# Shaping a nanobody against a DUF1364 family protein

The target was a DUF1364 family protein from Comamonadaceae: MTFARKPYERKPQPLYAPMHRTGSYAKPAPAAAIAKTEPKRNPHLLSMARGQSCVLRVEEVCNRDPATVVAAHSNLGIHGKAGARKADDQYHVHACSACHQWLDQGPAPAAIKECAFMAGHLWMVDMWRGIVAGFLDGTPKDRAAAQWALDQLNATPAGQGDLE

The starting binder was a 123-residue nanobody: QVQLVESGGGLVQAGGSLRLSCTASGRTSDIYTMAWFRQAPGKERDRVSAINWKRGNTWYHDSVKGRFTISRDNAKNTVYLQMNSLKPEDTAVYYCAASRKAFGFNWWDFDYWGQGTQVTVSS

Predicted starting complex, target first:
Amino acid sequence: MTFARKPYERKPQPLYAPMHRTGSYAKPAPAAAIAKTEPKRNPHLLSMARGQSCVLRVEEVCNRDPATVVAAHSNLGIHGKAGARKADDQYHVHACSACHQWLDQGPAPAAIKECAFMAGHLWMVDMWRGIVAGFLDGTPKDRAAAQWALDQLNATPAGQGDLE
Amino acid sequence: QVQLVESGGGLVQAGGSLRLSCTASGRTSDIYTMAWFRQAPGKERDRVSAINWKRGNTWYHDSVKGRFTISRDNAKNTVYLQMNSLKPEDTAVYYCAASRKAFGFNWWDFDYWGQGTQVTVSS
């Protein structure tokens, strides 16, 4: 599947992660506008996980049971995780109970878990883009929540409304 | 509970056109998305195009945008893929697929699959 090689396609637009993953370059830009110390929360966005597929799909871990899927937050500090404070809500993936437990408590090295989360999060952004464009079925609340997530990530496709 | 049958594949010269059809039968009221995937030998299955079953909104992979058109005939429960300006790299088995998930977009979200139809584009 070549989908993963094309991270949001269209233009070299800010991805949810790239500017933030590796350097100081990403750090000043995404935090400046709104993301001070206040946690970013969108309960409706999290509720959209019900009945969806697990996007982590960890080999030999995933139970592939949509009934167990929840919104699983990132464990990375750069996503707002700190002690008991959860990461901001735009930083979550749809994960089945088994993959969620693996992500939070599994024995794999942190780097492996981080790669799995980031790969799953790319699929989340693609889904949110499809909802906002009206391609994927969503209620007006679903569309507003997906748009909110893309705004927080600066991941709305620039100048390309082809999905509508 | 849904059966998908593709047709329309074949051999065509580069620059030519083909029209694929996919007829859905059975309990189609639960379908949210129909899509065309393709798989070339030794490669993973790629999403080519998709259509929202009820609303008709469409999606295209960048490599086919402007050349391929997906459409739906509601009366016939049929989805079409009009493929124009075909290139050798379009050679693959094309699969029709349907998803019952409102946010289904990745291949693992698709519950029903056709058997596939071969498209071969010669140079």
């Amino acid at each position: 599947m070549t989908f993963a090689r094309k991270p949001y396609e269209r233009k070299p637009q800010p991805l949810y992660a790239p500017m933030h993953r590796t350097g100081s370059y990403a750090k000043p830009a995404p935090a400046a506008a709104i993301a001070k110390t206040e946690p970013k929360r969108n309960p409706h966005l999290l509720s959209m996980a019900r009945g969806q597929s697990c996007v982590l799909r960890v080999e030999e871990v995933c139970n592939r049971d949509p009934a167990t899927v929840v919104a699983a937050h990132s464990n990375l500090g750069i996503h707002g995780k700190a002690g008991a404070r959860k990461a901001d809500d735009q930083y979550h993936v749809h994960a089945c109970s088994a993959c969620h437990q693996w992500l939070d408590q599994g024995p794999a090295p942190a780097a492996i878990k981080e790669c799995a989360f980031m790969a799953g999060h790319l699929w989340m952004v693609d889904m949110w883009r499809g909802i906002v464009a009206g391609f994927l079925d969503g209620t007006p609340k679903d569309r507003a929540a997906a748009q909110w997530a893309l705004d927080q990530l600066n991941a709305t496709p620039a100048g390309q409304g082809d999905l509508e | 509970q849904v059966q998908l049958v593709e047709s329309g594949g074949g051999l065509v010269q580069a620059g030519g056109s083909l029209r694929l059809s996919c007829t859905a039968s059975g309990r189609t009221s639960d379908i949210y998305t129909m899509a065309w995937f393709r798989q070339a030998p030794g490669k993973e299955r790629d999403r080519v195009s998709a259509i929202n079953w009820k609303r008709g909104n469409t999606w295209y992979h960048d490599s086919v945008k402007g050349r391929f058109t997906i459409s739906r005939d509601n009366a016939k429960n049929t989805v079409y893929l009009q493929m124009n300006s075909l290139k050798p790299e379009d050679t693959a088995v094309y699969y029709c697929a349907a998803s019952r998930k409102a946010f289904g977009f990745n291949w693992w979200d698709f519950d029903y699959w056709g058997q596939g139809t071969q498209v071969t584009v010669s140079s």

The site combined target helices bearing Met48, Trp123, Met127, Ile131 and Asp142 with two loop stretches, Gln52 to Arg57 and Gly134 to Gly138. The nanobody's first two binding loops, CDR1 and CDR2, gathered around target Phe135 and Asp137, while CDR3 reached across the helices.

Numbering is sequential along each chain, with no antibody scheme applied. All structures and outcomes here were predicted by computer, and none was checked by experiment. Each variant was built on the baseline, the best design up to that point.

## CDR3 at the helices, CDR2 at the loop

Engineered into the starting binder, phenylalanine 103 to tyrosine preserved predicted binding. In CDR3, Phe103 had nestled against target Met48, Met127 and Ile131, with polar Gln52, Asp137 and Asp142 alongside. Tyrosine kept the hydrophobic contacts and hydrogen-bonded to Asp142, but lost touch with Asp137. The trade brought no clear advantage, so phenylalanine stayed.

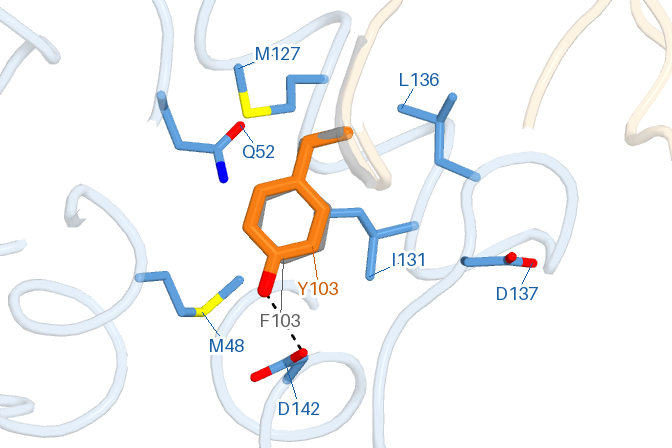
Binder phenylalanine 103 (gray) to tyrosine (orange), with target residues in blue, including Met48, Met127, Ile131 and Asp142. Each close-up shows one of several predicted models, with close polar atoms joined by dashes; the text follows the consensus of the predictions, so the two can differ.

The bottom line on asparagine 52 to serine, arginine 55 to tryptophan and phenylalanine 103 to asparagine was far poorer predicted binding. In CDR2, Asn52 and Arg55 had held the target loop's backbone and its Asp137 through hydrogen bonds and a salt bridge. The variant could not be placed reliably. Losing those polar partners or the aromatic ring at 103 could each have hurt.

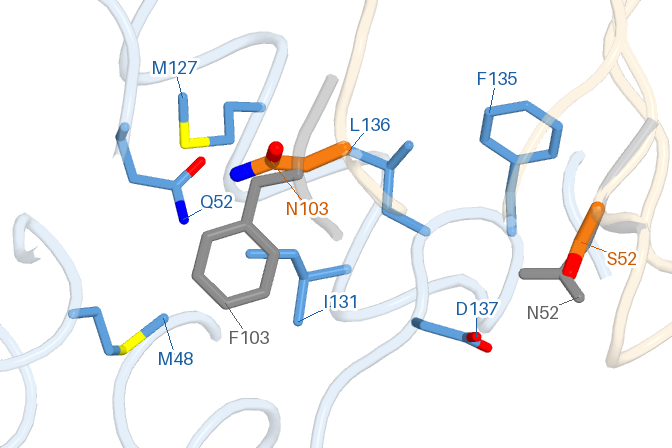
Phenylalanine 103 to asparagine and asparagine 52 to serine, overlaid on the earlier pose near target Met127, Phe135 and Asp137.

With arginine 55 to proline, asparagine 57 to leucine and aspartate 109 to glutamate, modelled affinity fell sharply. Besides replacing Arg55, these changes altered the binder residues that met target Gly134 and hydrogen-bonded to target Ser53. No trustworthy pose emerged. Proline cannot form a salt bridge and might have distorted CDR2, but its share of the damage was unknown.

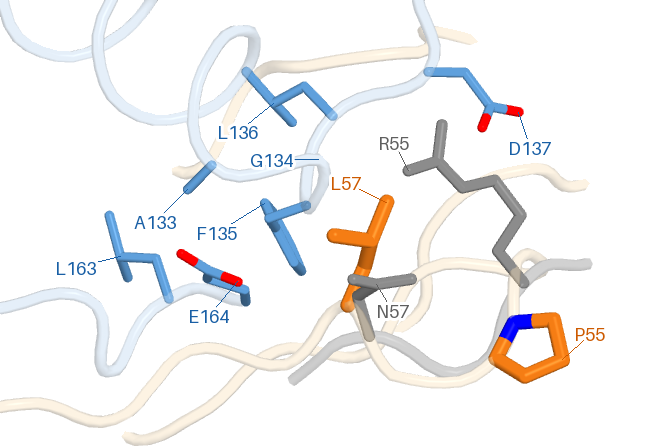
Arginine 55 to proline and asparagine 57 to leucine, overlaid on the earlier pose beside target Gly134, Phe135 and Asp137.

Changing alanine 102 to arginine made the nanobody bind better in the prediction. Ala102, in CDR3, had shared a backbone hydrogen bond with target Asp137. The long, positive arginine instead formed a salt bridge with target Asp142, a likely source of the gain on this acidic edge. The pose shifted, bringing binder Phe103 against target Leu136 and parting binder Glu44 from target Met1. This variant became the baseline.

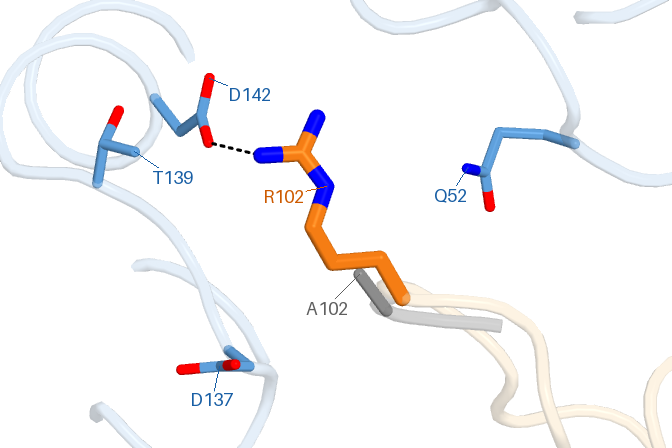
Alanine 102 to arginine, with target Gln52, Asp137, Thr139 and Asp142.

## CDR3 around target Ser53 and Trp123

The binder with lysine 101 to glutamate, glycine 104 to proline and tryptophan 108 to glycine was a far weaker predicted hit than the baseline. Lys101 had rested on target Ser53, Gly104 had grazed target Gln52 and Leu136, and Trp108 had covered target Arg57 and Trp123. With no dependable pose, the charge reversal, stiffer backbone and missing ring were all possible causes.

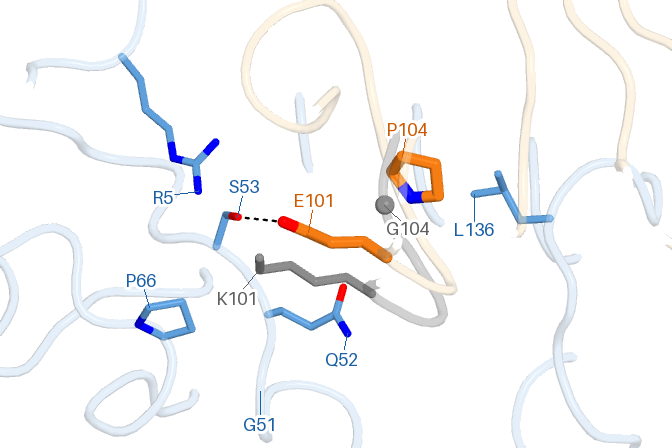
Lysine 101 to glutamate and glycine 104 to proline, near target Gln52, Ser53 and Leu136.

Introduced into the baseline, asparagine 106 to arginine left computed binding about the same. Both side chains leaned on target Trp123. Arginine can lie favorably across an aromatic ring, but here it found no additional partner despite a shift in pose, and it was not kept.

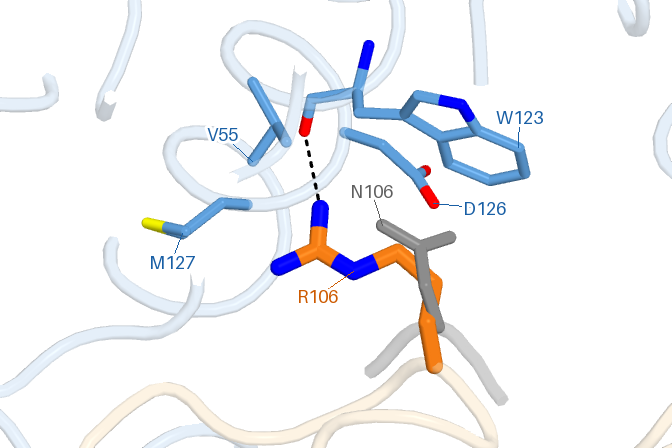
Asparagine 106 to arginine, with target Val55, Trp123, Asp126 and Met127.

For asparagine 106 to tyrosine, the verdict was essentially unchanged predicted binding. Tyrosine retained target Trp123, reached target Pro12 and hydrogen-bonded to target Asp126. As the pose moved, binder Trp107 also met target Lys6. The contacts did not explain why this broader footprint brought no benefit, and the baseline stood.

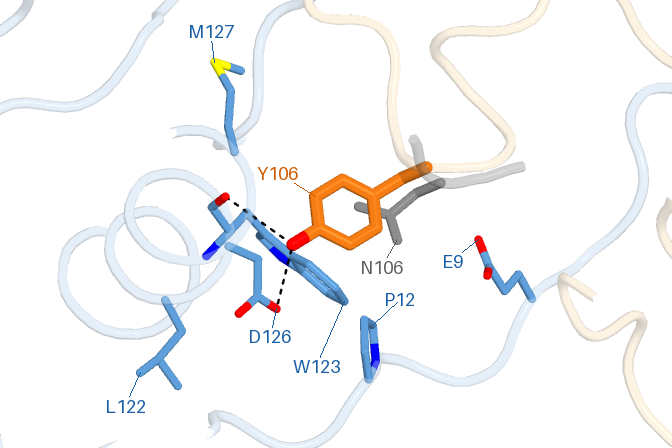
Asparagine 106 to tyrosine, with the old binder overlaid on the new pose near target Pro12, Trp123 and Asp126.

## The acidic edge and the hydrophobic patch

When the binder took on arginine 55 to glutamate, asparagine 57 to serine and arginine 102 to asparagine, its expected affinity dropped steeply. The arginines had paired with target Asp137 and Asp142, while Asn57 lay against target Gly134. The new pose was too uncertain to interpret, but removing positive charges and adding a negative one plausibly suited this acidic surface poorly.

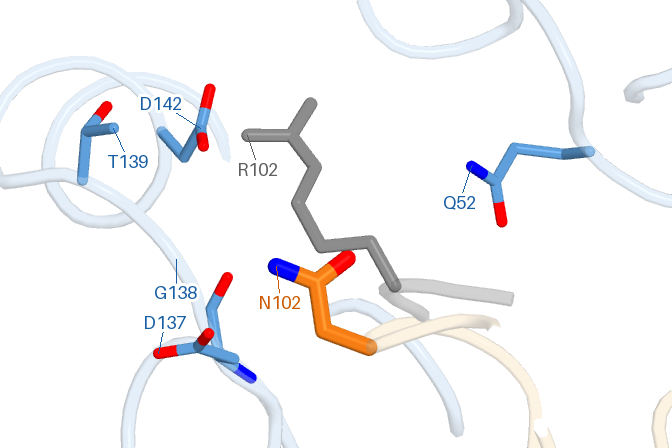
Arginine 102 to asparagine, overlaid on the earlier pose near target Gln52, Asp137 and Asp142.

Changing phenylalanine 103 to histidine made little difference to predicted binding. The smaller, more polar ring kept target Met48, Met127 and Ile131 and hydrogen-bonded to the Asp137 backbone, but gave up Gln52, Leu136 and Asp142. Binder Arg102 gained a salt bridge to target Asp137, and binder Asn52 moved its hydrogen bond from the backbone of target Phe135 to that of Gly134. Gains and losses apparently balanced, so phenylalanine remained.

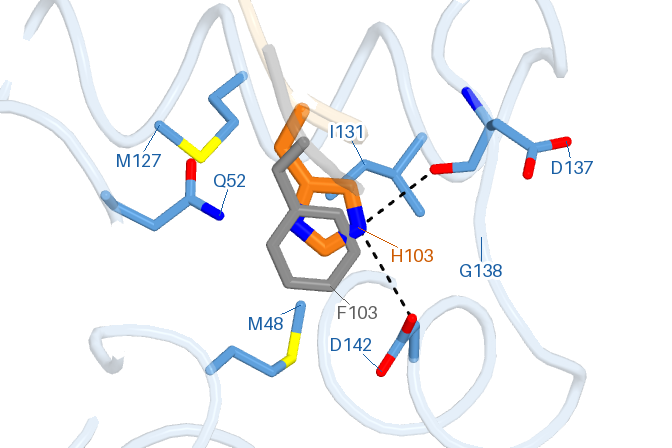
Phenylalanine 103 to histidine, among target Met48, Met127, Ile131 and Asp137.

The binder carrying asparagine 57 to valine, phenylalanine 103 to tryptophan and phenylalanine 105 to leucine was a stronger predicted hit. Val57 added target Phe135 to the existing Gly134 contact. Trp103 covered the same patch as phenylalanine, exchanging a hydrogen bond with target Gln52 for one to the target's Asp137 backbone. Leu105 kept target Asp126, Phe135 and Leu136 and added Met127.

In the shifted pose, binder Asn52 also hydrogen-bonded to target Asp137. A closer hydrophobic fit may have helped, though no single change could be credited. All three entered the baseline.

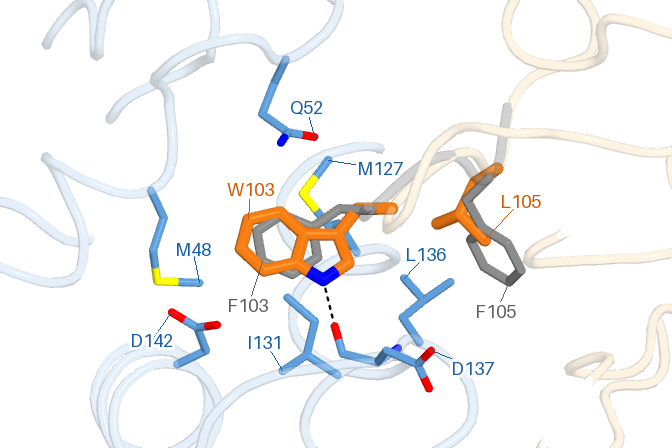
Phenylalanine 103 to tryptophan and phenylalanine 105 to leucine, with target Met48, Met127, Ile131, Leu136 and Asp137.

## Around target Phe135

Built into this baseline, tyrosine 32 to glutamine, threonine 33 to serine and arginine 55 to isoleucine loosened modelled binding. In CDR1, Tyr32 and Thr33 had sat against target Asp137 and Phe135, which their smaller replacements only brushed. Isoleucine lost arginine's salt bridge to Asp137 and its hydrogen bond to target Gly134. The pose moved, and binder Arg102 also slipped off Asp137, suggesting a generally weaker hold on this loop.

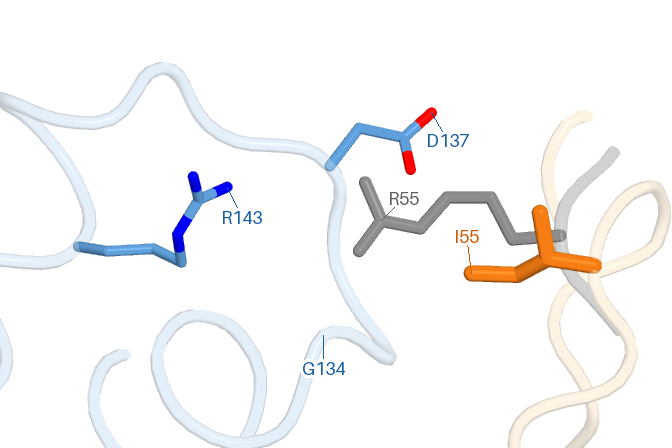
Arginine 55 to isoleucine, with target Gly134, Asp137 and Arg143.

The upshot of threonine 33 to isoleucine was about the same predicted binding. The more hydrophobic side chain traded target Phe135 for Leu136, while the pose shifted and binder Tyr32 lost target Asp137. Contacts seemed rearranged without being improved, and threonine stayed.

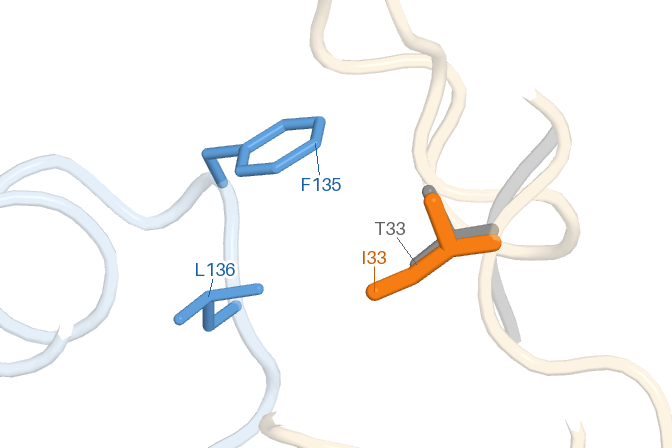
Threonine 33 to isoleucine, beside target Phe135 and Leu136.

## The flanks of CDR2 and CDR3

With threonine 58 to valine, leucine 105 to tyrosine and aspartate 109 to serine, computed affinity fell. Position 58 remained peripheral, Tyr105 exchanged target Met127 for Gly130, and Ser109 lost the hydrogen bond to target Ser53. In the altered pose, binder Arg55 also lost its bond to target Gly134. These losses presumably outweighed a new contact between binder Trp108 and target Val55.

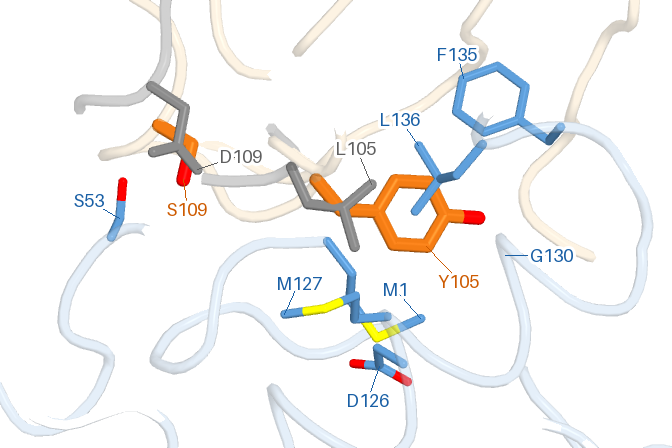
Leucine 105 to tyrosine and aspartate 109 to serine, with target Ser53, Met127, Gly130 and Phe135.

Together, methionine 34 to isoleucine, glycine 104 to proline and asparagine 106 to arginine made the nanobody a better predicted binder. Position 34 had no persistent target contact before or after, and 104 still only skimmed target Leu136. Arg106 kept target Trp123 and added a hydrogen bond to the backbone of target Val55. Binder Leu105 gained Trp123 while leaving target Asp126 and Leu136.

Arg106 alone had made no difference earlier, so any benefit from it probably depended on its new surroundings, perhaps a loop stiffened by proline. Pro104, previously part of a much weaker variant, was evidently tolerated here. All three changes were carried forward.

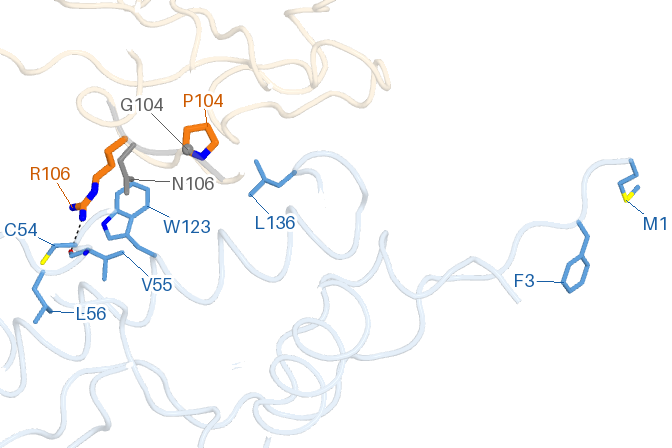
Asparagine 106 to arginine and glycine 104 to proline, near target Val55, Trp123 and Leu136.

The binder with threonine 58 to arginine was predicted to be a comparable hit to the baseline. Thr58, in CDR2, had scarcely reached target Phe135. With a shift in pose, arginine touched the target's terminal Glu164 without forming a salt bridge. A contact with a potentially flexible chain end may have been worth little, and threonine was retained.

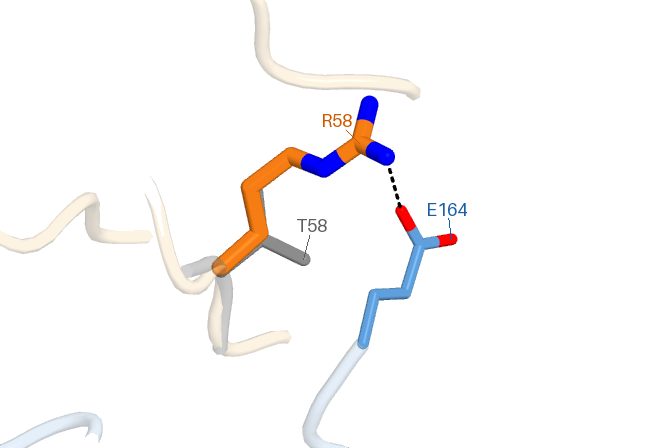
Threonine 58 to arginine, with the old binder overlaid on the new pose beside target Glu164.

## The interface as a whole

The best design overall was: QVQLVESGGGLVQAGGSLRLSCTASGRTSDIYTIAWFRQAPGKERDRVSAINWKRGVTWYHDSVKGRFTISRDNAKNTVYLQMNSLKPEDTAVYYCAASRKRWPLRWWDFDYWGQGTQVTVSS

It carried Ile34, Val57, Arg102, Trp103, Pro104, Leu105 and Arg106. Its predicted binding was far better than the starting nanobody's, and its interface was modelled with confidence.

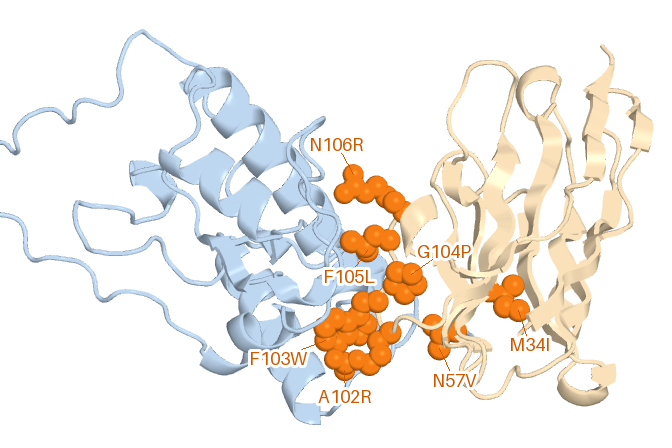
The final complex, with the target pale blue, the binder pale orange and side chains that differ from the start as orange spheres.

The predictions favored an aromatic residue at binder position 103 against target Met48, Met127 and Ile131. Phenylalanine, tyrosine and histidine performed alike, and tryptophan served in the best design. Beside it, Arg102, paired with target Asp142, was the only change shown to help on its own. Binder Val57, Pro104, Leu105 and Arg106 were favored in combinations, with the last two meeting target Trp123.

The predictions also favored keeping the supporting contacts: binder Thr33, Ala50 and Trp59 around target Phe135, Tyr32 against target Asp137, and hydrogen-bond donors at 52 and 55 for that loop's backbone. On the other target loop, bulky binder Trp108 met Arg57 and binder Asp109 bonded to Ser53. The combinations to avoid were those that stripped positive charge from beside the target's aspartates, replaced the rings at 103 or 108 with small residues, or gave up hydrogen bonds to the target's loops.